Designing an antibody Fv against the RelE toxin

The target is RelE, the toxin of the RelE/RelB toxin-antitoxin system from Pseudomonadota.

Target sequence (residues named without a prefix): MLTTITELPEYIKRADSLLTDFERRAVIDYLAEHPLAGDVMEGTGGIRKLRWGRGSKGKSGGVRVIYYYHDQRIPLYLLTMFGKGERANLSKADRNALSRLVSILVRTALEVNHG

Starting Fv (heavy chain H: and light chain L:, each numbered sequentially): VH: EVQLVESGGGLVQPGGSLRLSCAASGFTIDEYALNWVRQAPGKGLEWVGEIVELLGLLTTHYAESVKGRFTISRDDSKNSLYLQMNSLKTEDTAVYYCAREPMGLSFFKIPNYGEFPWGQGTTVTVSS VL: DIVMTQTPLSLSVTPGQPASISCKSSQSVTVDDIYSHLNWVLQKPGQSPQRLIYEGSNRASGVPDRFSGSGSGTDFTLKISRVEAEDVGVYYCMQNLAGVTFGQGTKLEIK

The two are predicted to dock like this:
């Protein structure tokens, strides 16, 4: 059973800015096989952060992929992305807003299934 | 100054339709969650629905009592929120408020997390 | 839907005395034991509603420090340390984790 991956508009915008087409596909392929690889961000209701390297710019010069994965009944949602030197930590307010987003995403996905 | 001003209320017969507007000033509505809340005469507050955009995803949600009959929309060019009400019932008689919720995922903008403005309300009466 | 139950539904208080309002939700509104999607709203006579407390315990801008919110999970309390005449109105608890649901309201009066 394959995990469906859905990119939010902000993720698409950030990925277009920060990654090549090859690297974008590689992130998707990796998370399709390893949906639990990212670290859970406290207070978000299960949003994860995955550090992702970028070519020769190296391991410390990579990006942070922010995503949500519940299980295979709901798409893995690619939410946003941060480059090196950008925001290292989300604020308490950002984490609170992310927990509300998780509630919205889960409810929307389950309502589609109950149709 | 942050303001929300509702308009479009009035008297309508059961089965009719009405469109409410909420004009926002002092802030850009696409950066916040916006809600419709109503209050029937002599009764408590009842949520009607919300519209919110998070990470570019625009979603709407409705209370069960209005689902399928009411539609929330937003016009960013007019900085305005709308409530389209169809198939109105006498139970829909209420003062309708719009209200702002902060949603703080603008990574270079600071949301107003201590501020929860409400409009003054507009009255809808559904009567034969 | 998450049902919000307030007690008491009516409260009569001598000015200068404390008041306390309880709110119980049908299921937890606290995420990861950290962030409570629980709010308190006041509607004064003839006015639009106003938020007093958000995220369980944070006072909204301009709200006096005599108002405090506490609790977690399914049980929450609003306290007013010293009631003043301007505090008259109806107090609602409100969850905003899964849709939005208000309690029935607690009418506060001065005796």
């Amino acid at each position: 059973m394959l995990t469906t991956i859905t990119e939010l508009p902000e993720y698409i915008k950030r990925a277009d800015s920060l990654l090549t087409d090859f690297e974008r596909r590689a992130v998707i392929d990796y998370l399709a096989e390893h949906p639990l690889a990212g670290d859970v961000m406290e207070g978000t209701g299960g949003i994860r952060k995955l550090r992702w390297g970028r070519g020769s710019k190296g391991k410390s010069g990579g990006v942070r992929v922010i995503y949500y994965y519940h299980d295979q009944r709901i798409p893995l949602y690619l939410l946003t992305m941060f480059g090196k030197g950008e925001r290292a930590n989300l604020s308490k307010a950002d984490r609170n807003a992310l927990s509300r987003l998780v509630s919205i995403l889960v409810r929307t996905a389950l309502e589609v299934n109950h149709g | 100054e942050v303001q929300l001003v509702e308009s479009g209320g009035g008297l309508v017969q059961p089965g009719g339709s009405l469109r409410l507007s909420c004009a926002a000033s002092g802030f850009t509505i696409d950066e916040y969650a916006l809600n419709w809340v109503r209050q029937a005469p002599g009764k408590g507050l009842e949520w009607v629905g919300e519209i919110v955009e998070l990470l570019g995803l625009l979603t709407t949600h409705y209370a069960e009592s209005v689902k399928g009959r009411f539609t929330i929309s937003r016009d960013d060019s007019k900085n305005s929120l709308y409530l389209q009400m169809n198939s109105l019932k006498t139970e829909d008689t209420a003062v309708y408020y719009c209200a702002r919720e902060p949603m703080g995922l603008s990574f270079f903008k600071i949301p107003n997390y201590g501020e929860f403005p409400w409009g003054q309300g507009t009255t809808v009466t559904v009567s034969s | 839907d998450i049902v919000m139950t307030q007690t008491p539904l009516s409260l009569s208080v001598t000015p200068g005395q404390p008041a306390s309002i309880s709110c119980k939700s049908s299921q937890s509104v606290t995420v990861d034991d950290i962030y409570s999607h629980l709010n308190w709203v006041l509607q004064k006579p003839g006015q639009s509603p106003q938020r007093l407390i958000y995220e369980g315990s944070n006072r909204a801008s301009g709200v006096p420090d005599r108002f405090s919110g506490s609790g977690s999970g399914t049980d929450f309390t609003l306290k007013i340390s010293r009631v003043e005449a301007e505090d008259v109105g109806v107090y609602y608890c409100m969850q905003n984790l899964a849709g939005v649901t208000f309690g029935q309201g607690t009418k506060l009066e001065i005796k």

All structures and binding outcomes here come from computation, not measurement.

Is H:Leu54Arg with H:Lys109Thr a good idea or a bad one for binding? A bad one: predicted binding falls far below that of the starting design, which stays the reference. H:Leu54 normally rests against the target's Leu101, while H:Lys109 has no steady partner. A charge may be unwelcome beside that leucine, but the mutant cannot be placed reliably enough to tell.

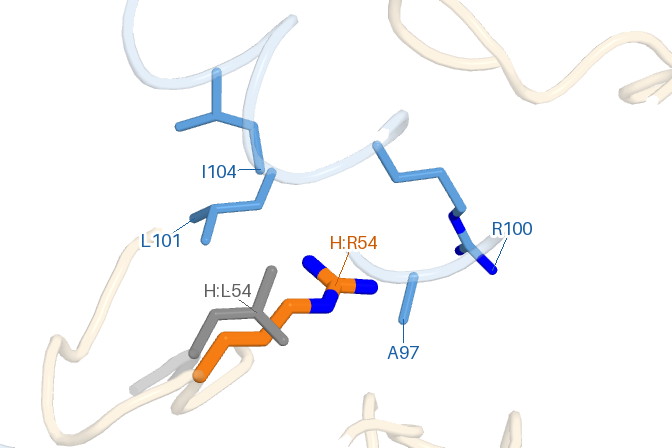
H:Leu54Arg near Leu101 and Ile104, with the old side chain gray, the new one orange and target residues blue. Throughout, dashed lines are the polar contacts of just the one model drawn; the text counts only contacts that most of the models share.

With H:Leu55Asn and H:Phe107Arg, is binding tightened or loosened? Greatly loosened, by the look of the prediction. In the reference, H:Leu55 nestles among Leu8, Glu10, Leu79 and Leu101, and H:Phe107 meets Thr80, Phe82 and Leu90. Polar replacements probably suit these largely greasy patches poorly, though no dependable structure emerges.

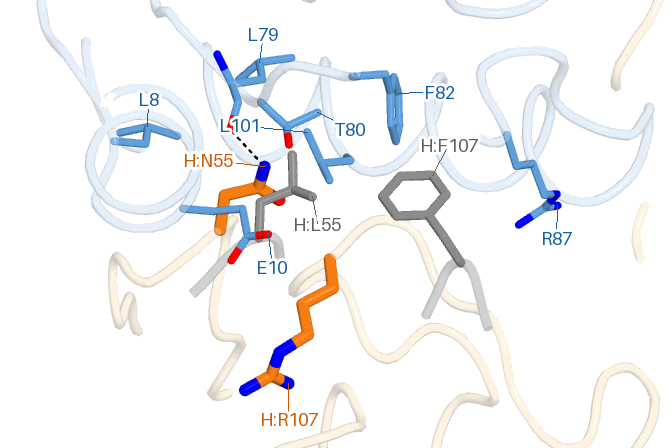
H:Leu55Asn and H:Phe107Arg with target Leu8, Leu79, Phe82 and Leu101.

What is expected of L:Tyr35Val with L:Ala98Val? Binding is likely improved, and this mutant becomes the reference. The smaller L:Val35 keeps the tyrosine's contact with Gly43 and trades Lys92 for the target's Asn96. L:Val98, like alanine, only grazes Ser103 and Arg107, and H:Phe107 leaves Leu90. A better fit at L:35 is plausible, but neither mutation is tested alone.

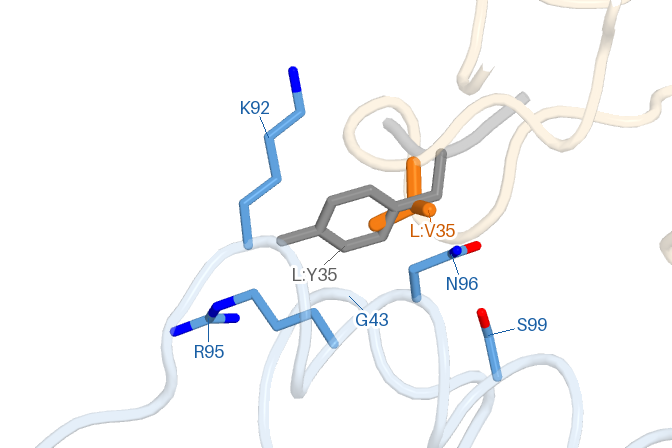
L:Tyr35Val with target Gly43, Lys92 and Asn96.

Is it a good idea to combine H:Asp30Thr, H:Met103Leu and L:Val98Ile? Neither good nor bad, really: predicted binding holds about steady, and the reference stays. H:Leu103 covers Ala97 and Arg100 just as the similarly sized methionine does. H:30 still has no lasting contact, and L:98 remains at the fringe.

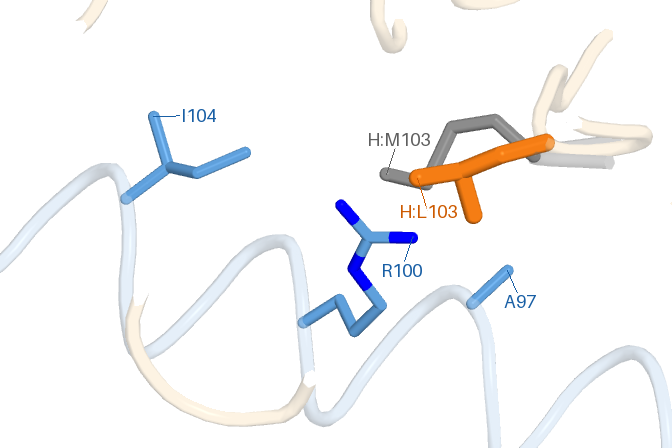
H:Met103Leu with target Ala97, Arg100 and Ile104.

Do H:Tyr113Asp and L:His37Asp tighten binding or loosen it? They loosen it sharply in the model. H:Tyr113 ordinarily lies against Ala93, while L:His37 hydrogen-bonds to the target's Asn96 and Ser99 and touches Arg100. Short, charged aspartates may be unable to stand in for these rings, but the mutant's position on the target is uncertain.

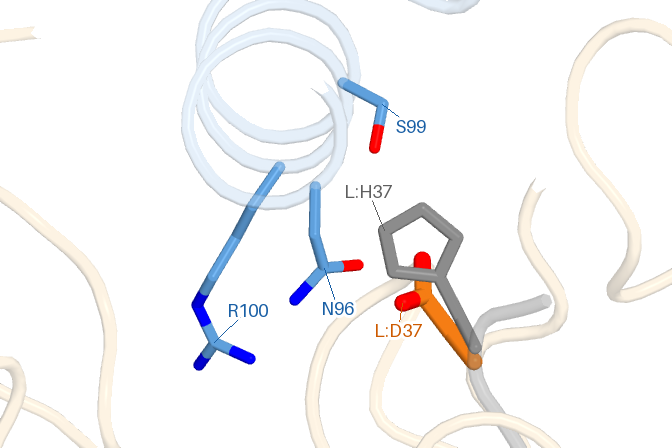
L:His37Asp with target Asn96, Ser99 and Arg100.

How should H:Leu55Gly with L:Leu97Arg compare with the reference? Binding is expected to be impaired. Both positions keep their backbone hydrogen bonds, H:55 to Glu10 and L:97 to Ser103. Glycine, however, gives up all the leucine's packing, and L:Val31 loses Ser99. The backbone bond alone seems insufficient at H:55.

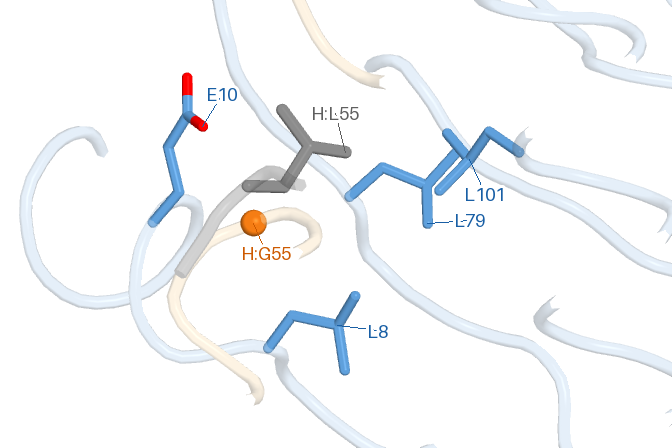
H:Leu55Gly with target Leu8, Glu10, Leu79 and Leu101.

H:Met103Leu with H:Phe107Tyr: good idea or bad? Good: predicted affinity rises, making this the reference. H:Leu103 again preserves the contacts with Ala97 and Arg100. H:Tyr107 stays against Phe82 and hydrogen-bonds to Thr80, which phenylalanine simply touches. The added hydroxyl may help, although its effect is not separated from the leucine's.

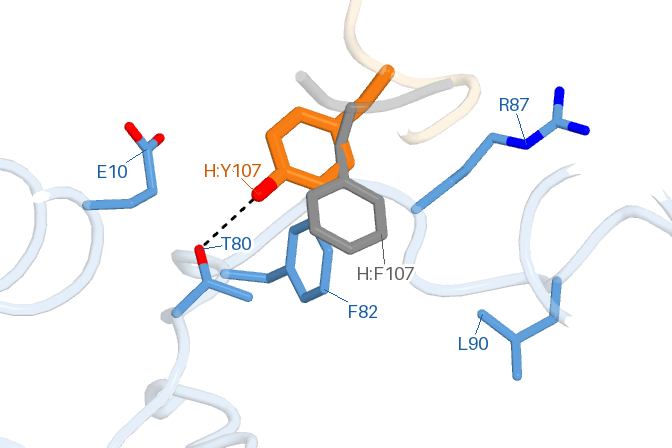
H:Phe107Tyr with target Thr80 and Phe82.

Is binding tighter or looser with H:Leu55Tyr and H:Tyr113Asn? Much looser, as modelled. H:Tyr55 retains the backbone bond to Glu10 but exchanges Leu101 for Thr80, and H:Asn113 lets go of Ala93. Elsewhere, H:Trp47 and H:Leu54 gain contacts, while H:Thr59 loses Ile104 and L:Asp32 loses its bonds to the Thr44 and Gly45 backbone. The bulky ring may be shifting the whole Fv.

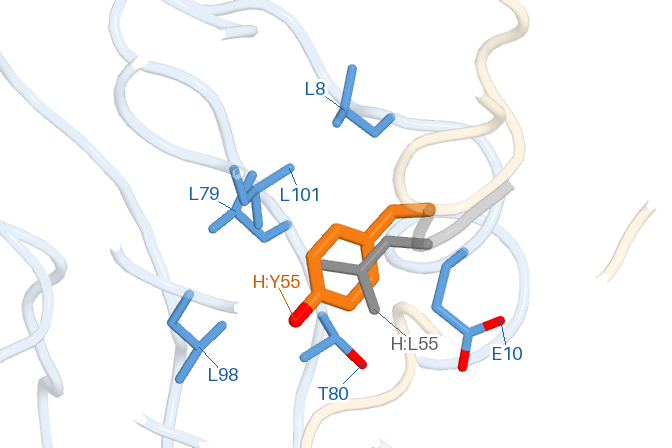
H:Leu55Tyr with target Leu8, Glu10, Thr80 and Leu101.

What is the outlook for H:Leu105Val with H:Tyr113Ser? Predicted binding is weaker than the reference's. H:105 no longer reaches Asp94 and Leu98, nor H:113 Ala93, which suggests that both replacements are too short to meet this helix. H:Phe108 picks up Phe82, but H:Thr59 parts from Ile104.

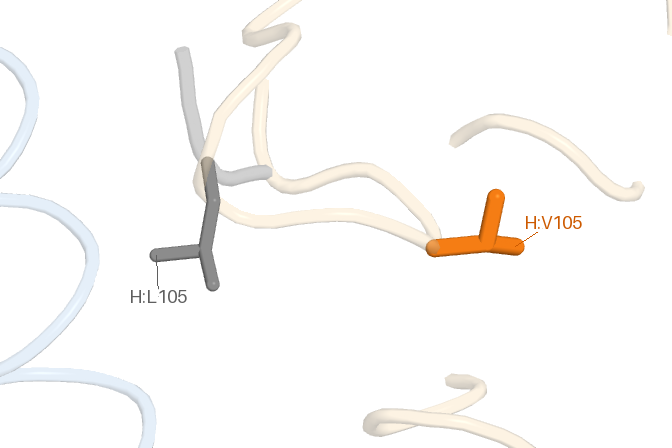
H:Leu105Val, with the old binder laid onto the new pose and no target residue near enough to draw.

With H:Tyr107Phe, L:Asn58Asp and L:Asn96Ser, does binding tighten or loosen? It tightens, going by the prediction, and the mutant takes over as the reference. L:58, previously without a steady partner, forms a salt bridge to Lys92, and L:Glu55 gains one too. H:Phe107 keeps Phe82, drops the Thr80 bond and makes a backbone hydrogen bond with Arg87. L:Ser96 loses a backbone bond with Arg100. Pairing acids with the lysine may outweigh these losses, though no mutation is isolated.

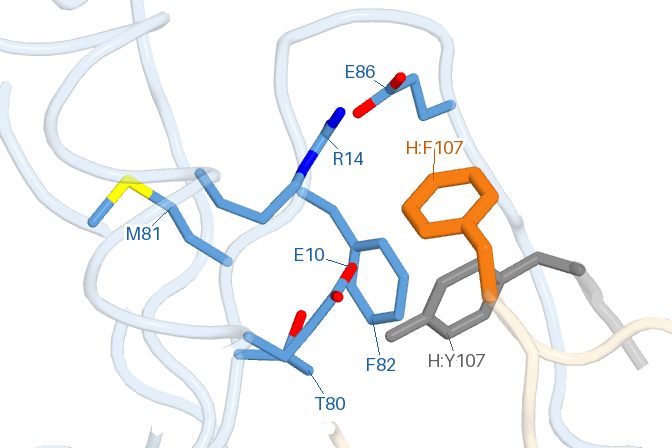
H:Tyr107Phe with target Glu10, Thr80 and Phe82.

Are H:Leu55Ile, H:Phe108Ser and L:Val35Asn together a good move or a bad one? A bad one: computed binding drops steeply. H:Ile55 touches only Leu8 and Tyr77 and loses the Glu10 backbone bond. H:Ser108 merely brushes Glu10, giving up the phenylalanine's hold on Phe82 and Arg87, and the L:Glu55 salt bridge breaks. L:Asn35 adds hydrogen bonds to the target's Gly43, Arg95, Asn96 and Ser99, apparently too little compensation.

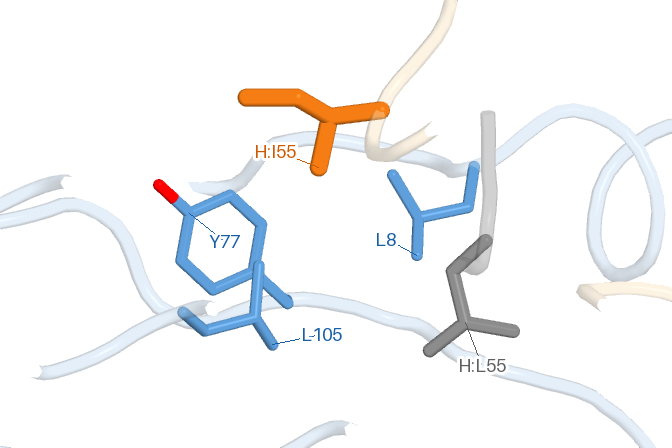
H:Leu55Ile with target Leu8, Tyr77 and Leu105, the old binder laid onto the new pose.

How is H:Phe108Leu with L:Val98Arg expected to fare? Binding is likely impaired relative to the reference. H:Leu108 loses Phe82 and Arg87, and H:Ile110 leaves Ala93, while L:Arg98 stays marginal. New hydrogen bonds from H:Gly104 to Asp94 and from H:Ser106 to Arg87 and Asp94 suggest a rearranged loop. Hydrophobicity without a ring may not suffice at H:108.

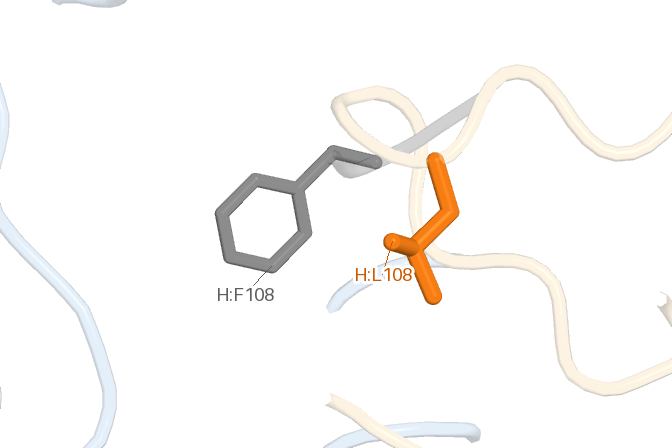
H:Phe108Leu, with the old binder overlaid on the new pose and no target residue within drawing range.

Is pairing H:Leu55Ile with H:Tyr113His a good idea? No, predicted binding falls a long way. H:His113 still meets Ala93, and H:Ile55 keeps all the leucine's packing partners, but the backbone bond to Glu10 disappears, as in the earlier H:Ile55 mutant. Isoleucine branches next to the backbone and may disturb that bond, though the histidine could share the blame.

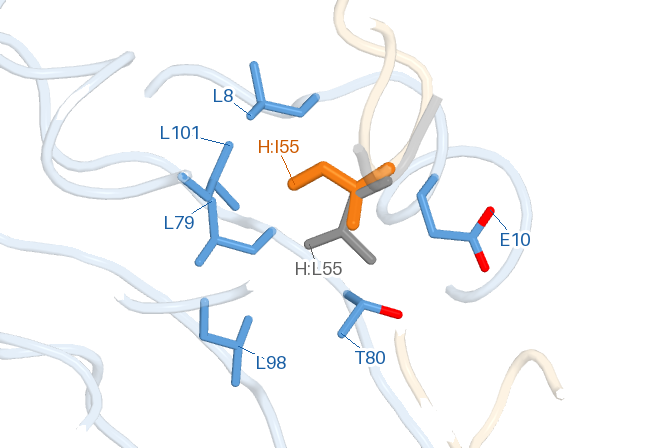
H:Leu55Ile with target Leu8, Glu10, Leu79 and Leu101.

Do H:Leu54Ile and L:Asp58Lys tighten or loosen the hold on RelE? They loosen it, according to the model. H:Ile54 keeps Leu101 and adds Ile104, but both L:58 and L:Glu55 lose their salt bridges to Lys92. Repulsion between the two lysines is a reasonable explanation.

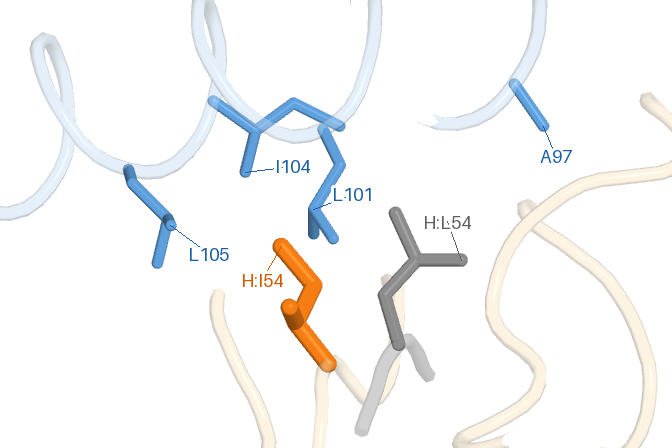
H:Leu54Ile with target Leu101 and Ile104.

What should follow from H:Leu105Phe with H:Ile110Arg? Binding is predicted to be poorer than the reference's. H:Phe105 keeps Ala97 and Leu98 and adds Asp94, while H:Arg110 swaps Ala93 for a salt bridge to Asp94. H:Ser106 bonds to Glu10, H:Phe108 trades packing against Arg87 for Glu10 and Arg14, and L:Glu55 loses its salt bridge. These mixed changes do not clearly explain the decline.

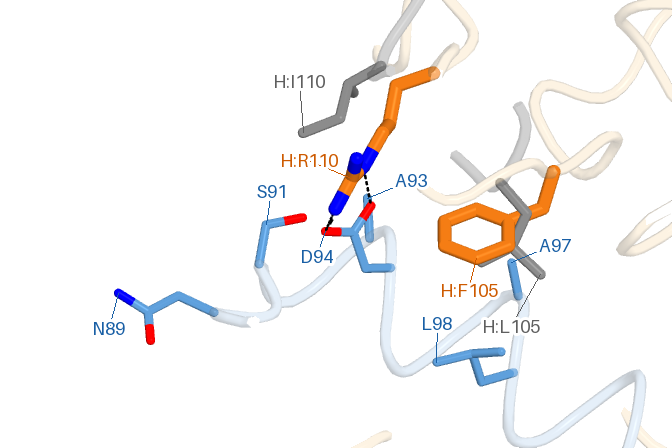
H:Leu105Phe and H:Ile110Arg with target Ala93, Asp94, Ala97 and Leu98.

The best design overall carries H:Met103Leu, L:Tyr35Val, L:Asn58Asp, L:Asn96Ser and L:Ala98Val. It is predicted to bind far better than the start, with a confidently modelled interface.

Its sequence: VH: EVQLVESGGGLVQPGGSLRLSCAASGFTIDEYALNWVRQAPGKGLEWVGEIVELLGLLTTHYAESVKGRFTISRDDSKNSLYLQMNSLKTEDTAVYYCAREPLGLSFFKIPNYGEFPWGQGTTVTVSS VL: DIVMTQTPLSLSVTPGQPASISCKSSQSVTVDDIVSHLNWVLQKPGQSPQRLIYEGSDRASGVPDRFSGSGSGTDFTLKISRVEAEDVGVYYCMQSLVGVTFGQGTKLEIK

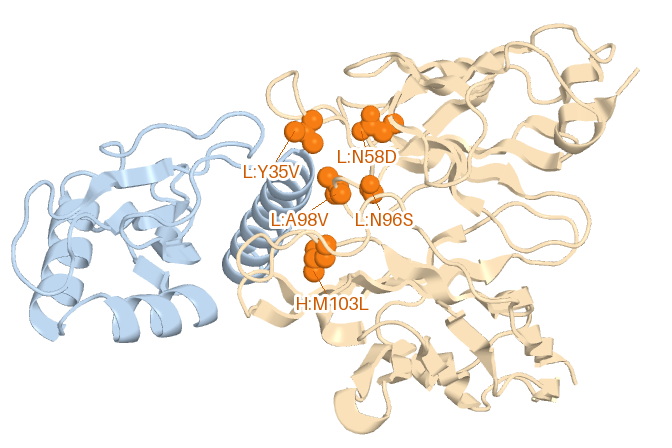
The whole final complex, with the target pale blue, the binder pale orange and side chains that differ from the start as orange spheres.

Since mutations always come in groups here, preferences at single positions are inferences. The predictions favor a hydrophobic heavy-chain face, especially leucine at H:55, which both fills the Leu8, Leu79 and Leu101 patch and keeps the backbone bond to Glu10. They also favor leucines at H:54, H:103 and H:105 along the helix bearing Ala97, Leu98 and Leu101, aromatic rings at H:107 and H:108 against Phe82, and H:Ile110 and H:Tyr113 over Ala93.

On the light chain, the favored contacts are more polar: L:Asp32 on the backbone from Gly43 to Gly45, L:His37 at Ser99, and acids at L:55 and L:58 around Lys92, with a compact valine at L:35. The predictions argue against putting charges into the hydrophobic contacts, reshaping H:55, shrinking H:105, H:108 or H:113, and placing a positive charge at L:58. Extra contacts do not reliably raise predicted affinity when these established ones are lost.